The surface that this nanobody covered on its target, a toxin from Cytophagales, consisted mainly of two helices and a neighbouring strand. Exposed aromatic and aliphatic side chains lay among many acidic ones, offering both nonpolar patches to cover and polar groups to pair with. All structures here were predicted, and the binding outcomes were computed from their interfaces rather than measured.

Target sequence: MTKYEMTKRAARDIEDIWDYTVSEWSLNQAEKYTDGLFWCFDSIADGGIEGKPVDHVRPGYKKASYGKHLIFFRVAVSGVIEIIRVLHSSMDIKSRLRDEH

Starting binder sequence: EVQLVESGGGVVQPGGSLRLSCAASGFRLSYGMTYWYRQAAGIERELIAYIWISRTTYYVDSVKGRFTISRDNSENTMYLQMNSLRAEDTGLYYCARQNLKIRGSPDTVDSRKHWGQGTLVTVSS

Backbone model:
């Protein structure tokens, strides 16, 4: 039973990360890196990764790190973890989270 | 339950064509990343092509220009058109899918990559 879901925009972020990793590194690195992202999503859902509040950017949002990326998420009323965005740590986070949904 | 079934494999002469199909049941291909892999005898399984939710495609150099991947969302089926086949294309061809658990998706499937059983392609004279 899944305890997390992601937005369409987060799914696109993962596609972009894969494409970038293939172009700069290799297919093998893209597979390994994205497997790590999915492991992080599962760990957030299991409570193994708690995340840090980022209420100053968007109330109720938390962040966690994986590699060069930040995973932005929140806990829905249902208790399901919602993965909102997966953004490179160098990006303009505030602007990018405004485009969600 | 969740199933990926490949078909369309067979014996073909060099220079020939085959069209492989990957029919999905129990989930929608449009909500995930979908891939074709192949495995020749004695070699590790290799990714050869993929198509994404956005329909962006990728091909490894050894098949680029000869193979075309596509997805028909209404039939929940992915295809691999293989043209100008060579002996080195011989192998077992697998489709695979990664569920992204997109909000609003009818899928109940976990996030693990799911694999088909494979379909054999033999290119020989």
């Amino acid at each position: 039973m899944t305890k997390y879901e992601m937005t369409k925009r987060a799914a696109r972020d993962i596609e972009d990360i894969w494409d970038y990793t293939v172009s700069e590194w290799s297919l093998n690195q893209a597979e390994k890196y994205t497997d790590g992202l999915f492991w992080c999503f599962d760990s957030i859902a299991d409570g193994g990764i708690e995340g840090k509040p980022v209420d100053h950017v968007r109330p109720g949002y938390k962040k966690a790190s994986y590699g060069k990326h930040l995973i932005f998420f929140r806990v829905a009323v249902s208790g399901v973890i919602e993965i909102i965005r997966v953004l490179h740590s160098s990006m303009d986070i505030k602007s990018r989270l405004r485009d969600e949904h | 339950e969740v199933q990926l079934v490949e078909s369309g494999g067979g014996v073909v002469q060099p220079g020939g064509s085959l069209r492989l199909s990957c029919a999905a049941s129990g989930f929608r291909l449009s909500y995930g990343m979908t891939y074709w892999y192949r495995q020749a005898a004695g070699i590790e399984r290799e990714l050869i092509a993929y198509i994404w939710i956005s329909r962006t495609t990728y091909y490894v150099d050894s098949v680029k220009g000869r193979f075309t991947i596509s997805r028909d969302n209404s039939e929940n089926t992915m295809y691999l058109q293989m043209n100008s086949l060579r002996a080195e294309d011989t192998g077992l061809y697998y489709c695979a899918r990664q569920n992204l658990k997109i909000r609003g998706s009818p899928d109940t499937v976990d996030s693990r990559k799911h694999w088909g059983q494979g379909t054999l392609v033999t290119v020989s004279s």

Residues are numbered sequentially along each chain, not by an antibody scheme. In the starting model, the binder's CDR2 loop lay along the target helix bearing Glu15, Trp18 and Asp19, while framework residues reached target Leu27 and Glu31. CDR3 covered target Phe38 and formed backbone hydrogen bonds with Met6 in the target's strand. Each mutant was made from, and compared with, the working design, meaning the best one so far.

## Mutant 1: CDR1 and CDR2

T34N+T56R+Y58S was predicted to improve binding and became the working design. Binder Thr56 had only grazed target Asp19, whereas arginine formed salt bridges with target Glu15, Asp16 and Asp19. Binder Ser58 gave up most of the tyrosine's packing against target Val22 and Leu27, and position 34 made no steady contact in either form. Charge pairing plausibly helped, but the three effects could not be separated.

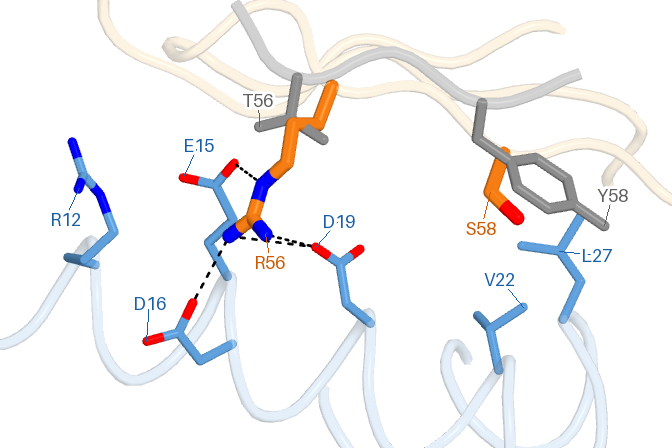
T56R and Y58S near target Glu15, Asp16, Asp19 and Val22, with old side chains gray, new ones orange and target residues blue. Only one of the repeated predictions is pictured each time, with dashes for its possible hydrogen bonds; the discussion ignores those that don't recur across predictions.

## Mutant 2: positions 56, 98 and 100

R56H+Q98K+L100F left predicted binding about the same and was set aside. Binder Lys98 added a salt bridge to target Asp35, and Phe100 extended the leucine's packing to target Ala11 and Ile14. Meanwhile, binder His56 traded the arginine's salt bridges for a hydrogen bond to target Asp19. Gains and losses may have cancelled, or each may have mattered little.

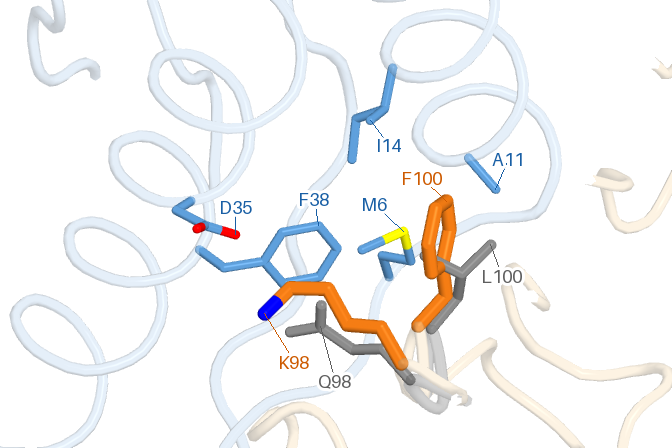
L100F and Q98K beside target Met6, Ala11, Ile14, Asp35 and Phe38.

## Mutant 3: positions 52 and 56

With W52Y+R56H, binding was predicted to improve, and both replacements were carried forward. Binder Trp52 had rested against target Ile14, Glu15 and Trp18; the smaller tyrosine kept the Glu15 contact and hydrogen-bonded to the backbone of target Ala11. Binder His56 again exchanged salt bridges for a hydrogen bond to target Asp19, while Ser58 took over from Tyr50 in hydrogen bonding to target Trp18. The loop may have fitted the helix better, though neither replacement was tested alone.

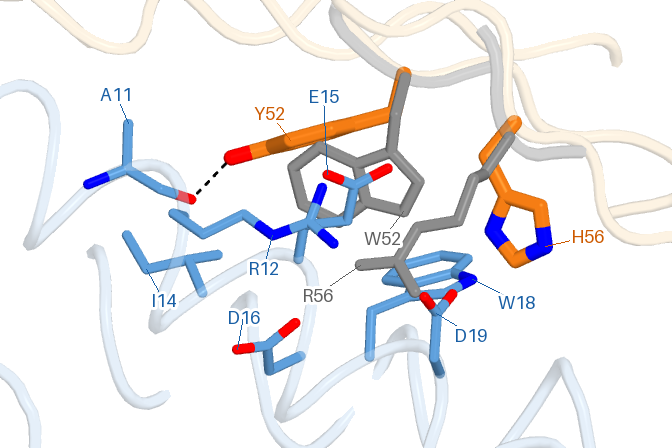
W52Y and R56H alongside target Ala11, Glu15, Trp18 and Asp19.

## Mutant 4: position 52

Y52S was predicted to improve binding and joined the working design. The tyrosine's bond to target Ala11 disappeared, but serine hydrogen-bonded to target Glu15 while still packing against it. The backbone of binder Ser54 also gained a bond to that glutamate. A small polar residue probably left room for the loop to gather its donors around the carboxylate.

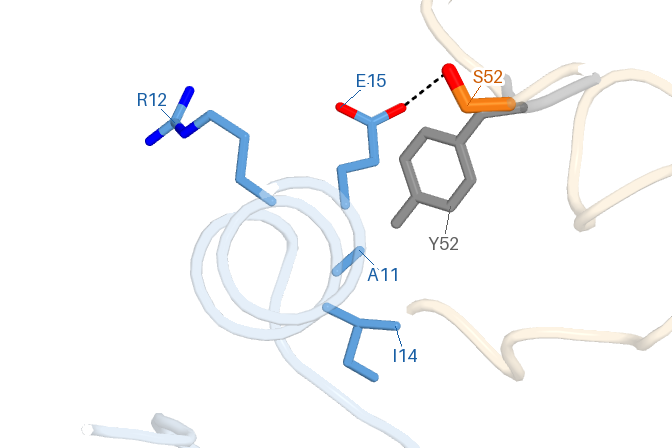
Y52S with target Ala11, Arg12, Ile14 and Glu15.

## Mutant 5: position 111

S111G made no clear difference to predicted binding and was not kept. In CDR3, Ser111 had packed against target Tyr4 and hydrogen-bonded to target Asp42. Glycine merely brushed that tyrosine, while binder Lys101 gained a bond to its backbone. The serine's contacts therefore seemed dispensable or easily offset.

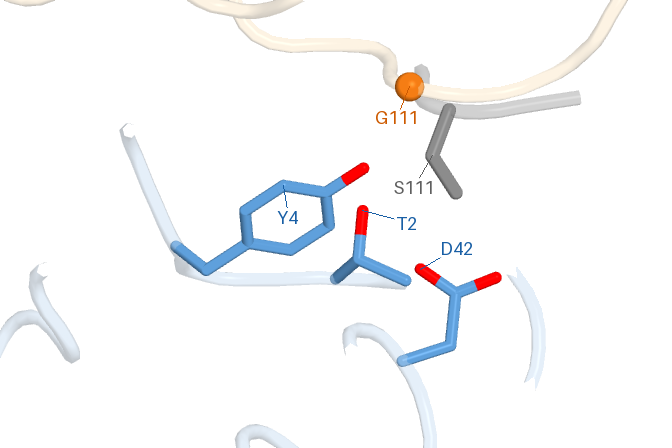
S111G near target Thr2, Tyr4 and Asp42.

## Mutant 6: positions 56 and 106

Predicted binding held steady with H56R+P106E, so the working design stood. Binder Arg56 formed salt bridges with target Asp16 and Asp19 in place of the histidine's hydrogen bond, and position 106 in CDR3 had no lasting contact before or after. Exposed salt bridges often yield little, because both partners must give up interactions with water.

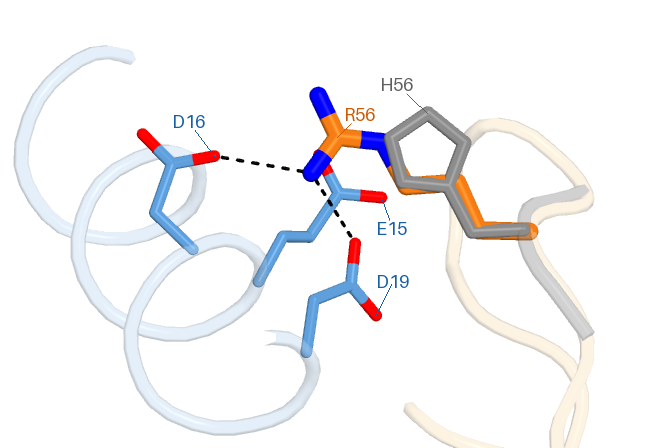
H56R facing target Glu15, Asp16 and Asp19.

## Mutant 7: position 58

S58M was predicted to impair binding and was dropped. Binder Ser58 had hydrogen-bonded to target Trp18 and touched Val22. Methionine packed against both, as well as target Asp19, but lost the hydrogen bond, and binder Met33 parted from target Phe38. Extra nonpolar contact apparently could not make up for a small, well-placed hydroxyl.

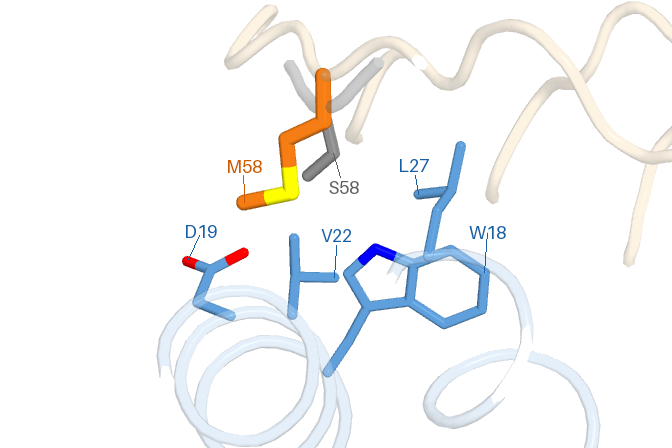
S58M among target Trp18, Asp19, Val22 and Leu27.

## Mutant 8: across CDR3

Q98Y+L100V+K113S was predicted to impair binding severely and was discarded. Binder Tyr98 retained contact with target Phe38 and added a hydrogen bond to target Tyr4, while Val100 kept the leucine's partners. Binder Ser113, however, lost the lysine's salt bridges to target Glu31 and Asp35. That loss was the likeliest cause, although other CDR3 contacts also vanished and no replacement was isolated.

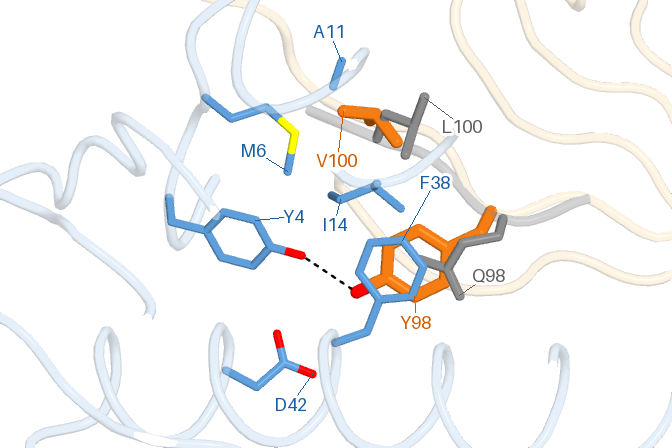
L100V and Q98Y near target Tyr4, Met6 and Phe38.

## Mutant 9: positions 53, 101 and 105

I53R+K101P+S105D had little effect on predicted binding and was not adopted. Binder Arg53 turned a glancing contact with target Glu15 into a salt bridge, but Ser52 and the Ser54 backbone lost their bonds to that glutamate, suggesting an even trade. Binder Pro101 preserved the backbone hydrogen bond with target Met6, and position 105 remained without a steady partner.

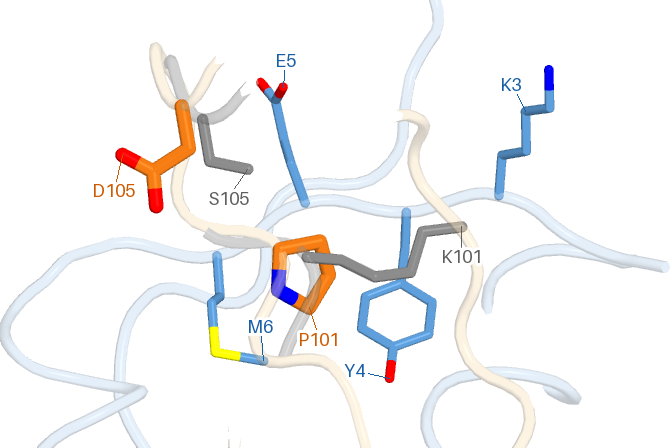
K101P and S105D with target Lys3, Tyr4, Glu5 and Met6.

## Mutant 10: positions 34, 53 and 98

For N34G+I53P+Q98R, predicted binding was about level, and the working design stayed. Binder Arg98 added a salt bridge to target Asp35 while still covering Phe38, Pro53 packed against target Glu15, and Gly34 had no steady contact. Elsewhere, binder Ser111 switched its hydrogen bond from target Asp42 to Tyr4. As in mutant 2, a positive charge at 98 came with no evident net gain.

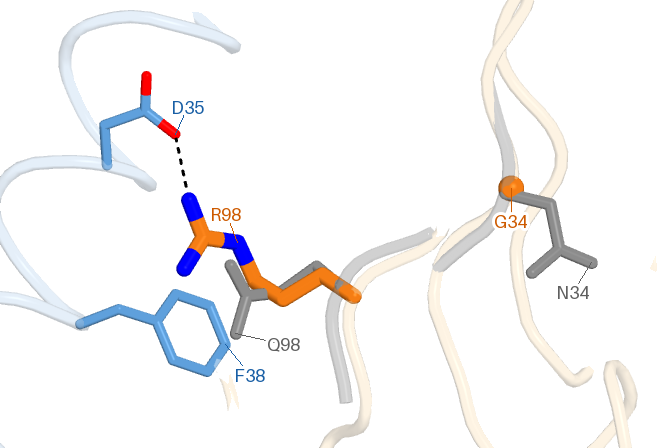
Q98R and N34G with target Asp35 and Phe38.

## Mutant 11: positions 50 and 103

The pair Y50I+R103Y was predicted to impair binding and was not retained. Binder Ile50 still touched target Trp18, though without an aromatic ring. Binder Tyr103 kept the backbone bond with target Met6 but lost the arginine's salt bridge to target Glu82, along with its closeness to the like-charged target Arg74. This comparison alone could not assign the cost to either replacement.

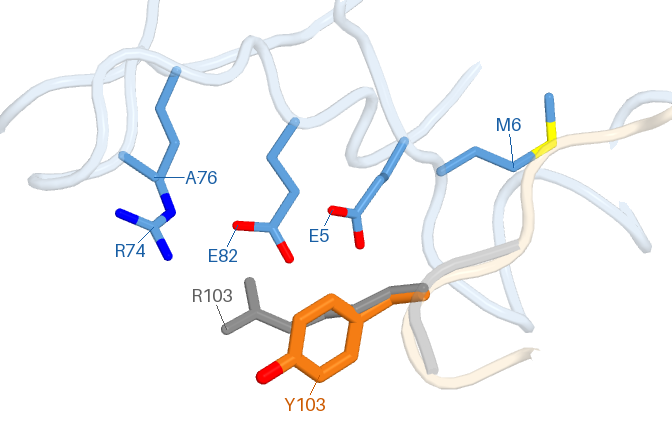
R103Y beside target Glu5, Met6, Arg74 and Glu82.

## Mutant 12: position 111

S111K was predicted to leave binding essentially unchanged and was passed over. Lysine lost the serine's contacts with target Tyr4 and Asp42, but neighbouring binder Arg112 engaged target Phe38 and Asp42, while binder Lys113 let go of target Asp35. This stretch of CDR3 seemed able to redistribute its contacts at little cost.

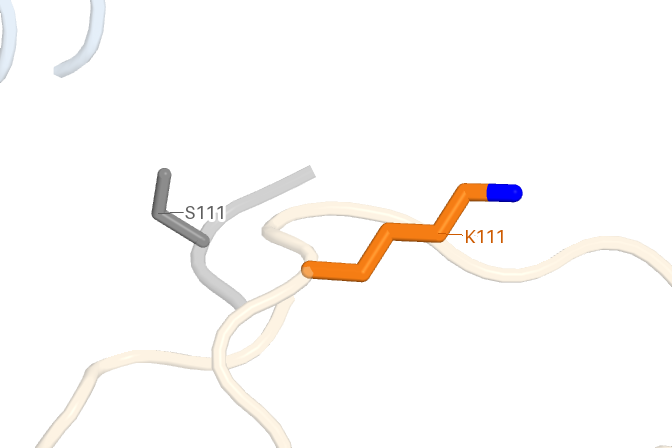
S111K, with the old binder laid onto the new pose and no target residue near enough to draw.

## Mutant 13: position 33

M33L scarcely moved predicted binding, so methionine stayed. This CDR1 residue had spanned target Trp18 and Phe38, one on each helix, whereas the shorter, branched leucine reached only Phe38. Other binder residues also covered target Trp18, which may explain the tolerance.

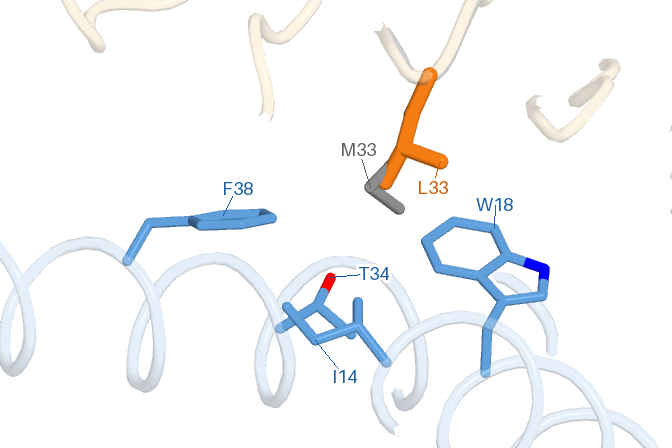
M33L among target Ile14, Trp18, Thr34 and Phe38.

## Mutant 14: positions 52 and 54

S52Y+S54K was predicted to impair binding greatly, and both serines were retained. Each had hydrogen-bonded to target Glu15; now binder Tyr52 only packed against it, and Lys54 found no steady partner despite its complementary charge. Together with mutant 4, this suggested that the glutamate preferred compact, well-positioned donors, although the lysine's own share was not isolated.

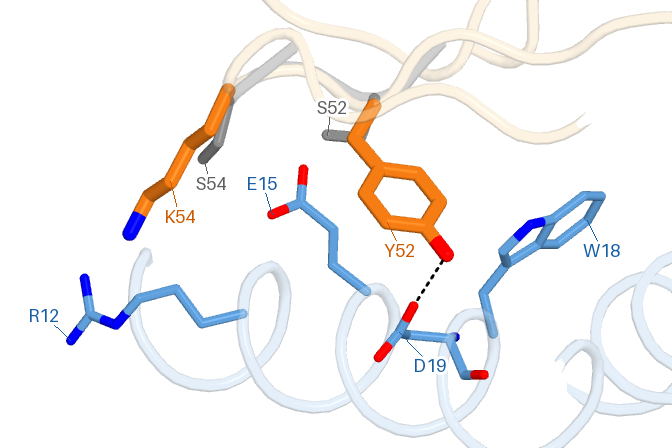
S52Y and S54K near target Arg12, Glu15, Trp18 and Asp19.

## Mutant 15: position 101

With K101F, predicted binding was much as before, and lysine was kept. Phenylalanine preserved the packing against target Tyr4 and the backbone bond with target Met6, and also reached target Thr2. Contacts shifted at binder positions 111 to 113, but the added aromatic surface brought no net benefit.

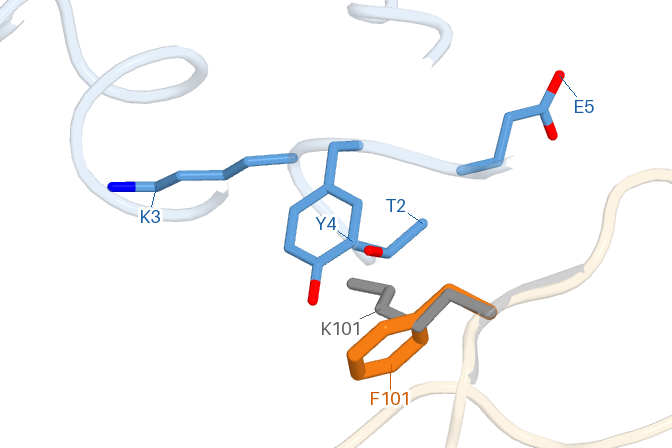
K101F alongside target Thr2, Lys3, Tyr4 and Glu5.

## Mutant 16: positions 56, 98 and 101

H56R+Q98R+K101G was predicted neither to improve nor to impair binding appreciably, and was set aside. The arginines added salt bridges to target Asp16, Asp19 and Asp35. Binder Gly101 lost the packing against target Tyr4 yet held the bond with target Met6, consistent with this position working mainly through its backbone.

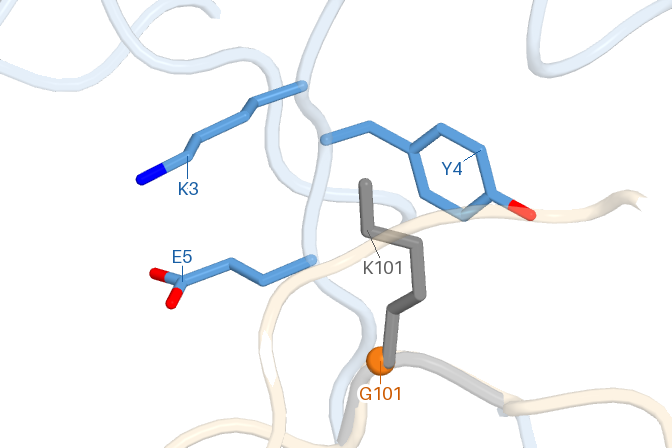
K101G next to target Lys3, Tyr4 and Glu5.

## Mutant 17: positions 50, 101 and 113

Combining Y50W+K101M+K113H was predicted to impair binding sharply, so none was carried forward. Binder Trp50 added contacts with target Asp19 and Val22, and Met101 kept the backbone pairing, but His113 lost the salt bridges to target Glu31 and Asp35. Histidine is shorter than lysine and mostly neutral, so the result echoed mutant 8. However, CDR2 also lost hydrogen bonds to target Glu15, leaving the cause uncertain.

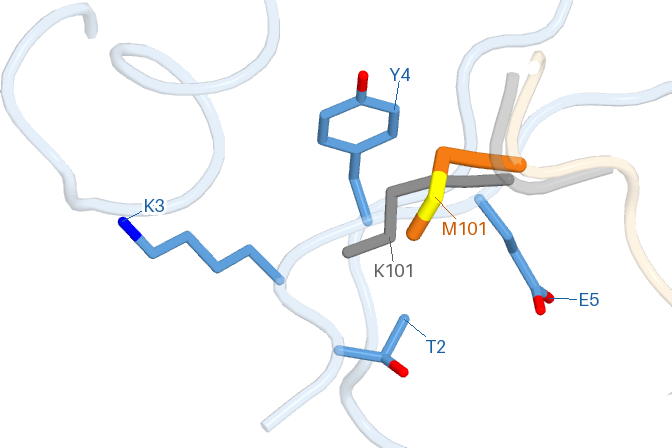
K101M with target Thr2, Lys3, Tyr4 and Glu5.

## Mutant 18: position 103

R103Y alone left predicted binding about the same and was not adopted. Tyrosine gave up the salt bridge to target Glu82 but kept the contacts with target Glu5 and Met6; relief of repulsion from target Arg74 may have compensated. By inference, the impairment in mutant 11 arose from Y50I, alone or in combination with this replacement.

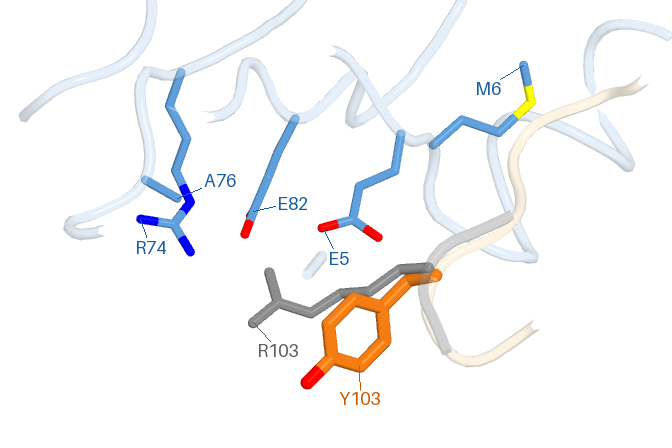
R103Y near target Glu5, Met6, Arg74 and Glu82.

## The resulting design

Mutant 4 was the best design overall, with predicted binding far better than that of the start. Its net replacements were T34N+W52S+T56H+Y58S, and its interface was modelled with confidence.

Final binder sequence: EVQLVESGGGVVQPGGSLRLSCAASGFRLSYGMNYWYRQAAGIERELIAYISISRHTSYVDSVKGRFTISRDNSENTMYLQMNSLRAEDTGLYYCARQNLKIRGSPDTVDSRKHWGQGTLVTVSS

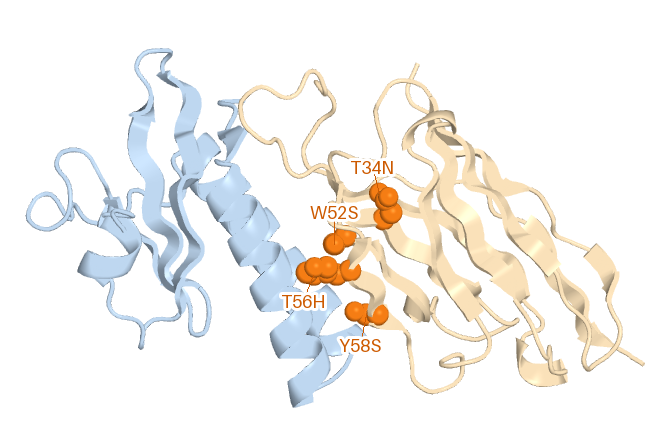
The whole final complex, with the target pale blue, the binder pale orange and side chains that differ from the start as orange spheres.

Along the target's first helix, the predictions favored small polar side chains in CDR2: serines at binder positions 52 and 54 to hydrogen-bond with target Glu15, and at 58 to bond with target Trp18. Histidine or arginine at 56 appeared to suit target Asp19. Binder Met33, Tyr35, Leu47 and Tyr50 covered target Trp18, with tyrosine the best-supported choice at 50.

In CDR3, the favored designs paired the backbone at 101 and 103 with target Met6, covered target Phe38 with Gln98 and a nonpolar residue at 100, and placed Lys113 against target Glu31 and Asp35. Both mutants lacking that lysine fared far worse, though each carried other replacements. Side chains at 101, 103 and 111 were more forgiving.

The predictions argued against bulky residues at binder positions 52 and 58 and, less directly, against enlarging Ser54, removing the ring at 50 or losing the charge at 113. They favored preserving the compact hydrogen bonds to target Glu15 and Trp18 over adding further salt bridges or nonpolar surface.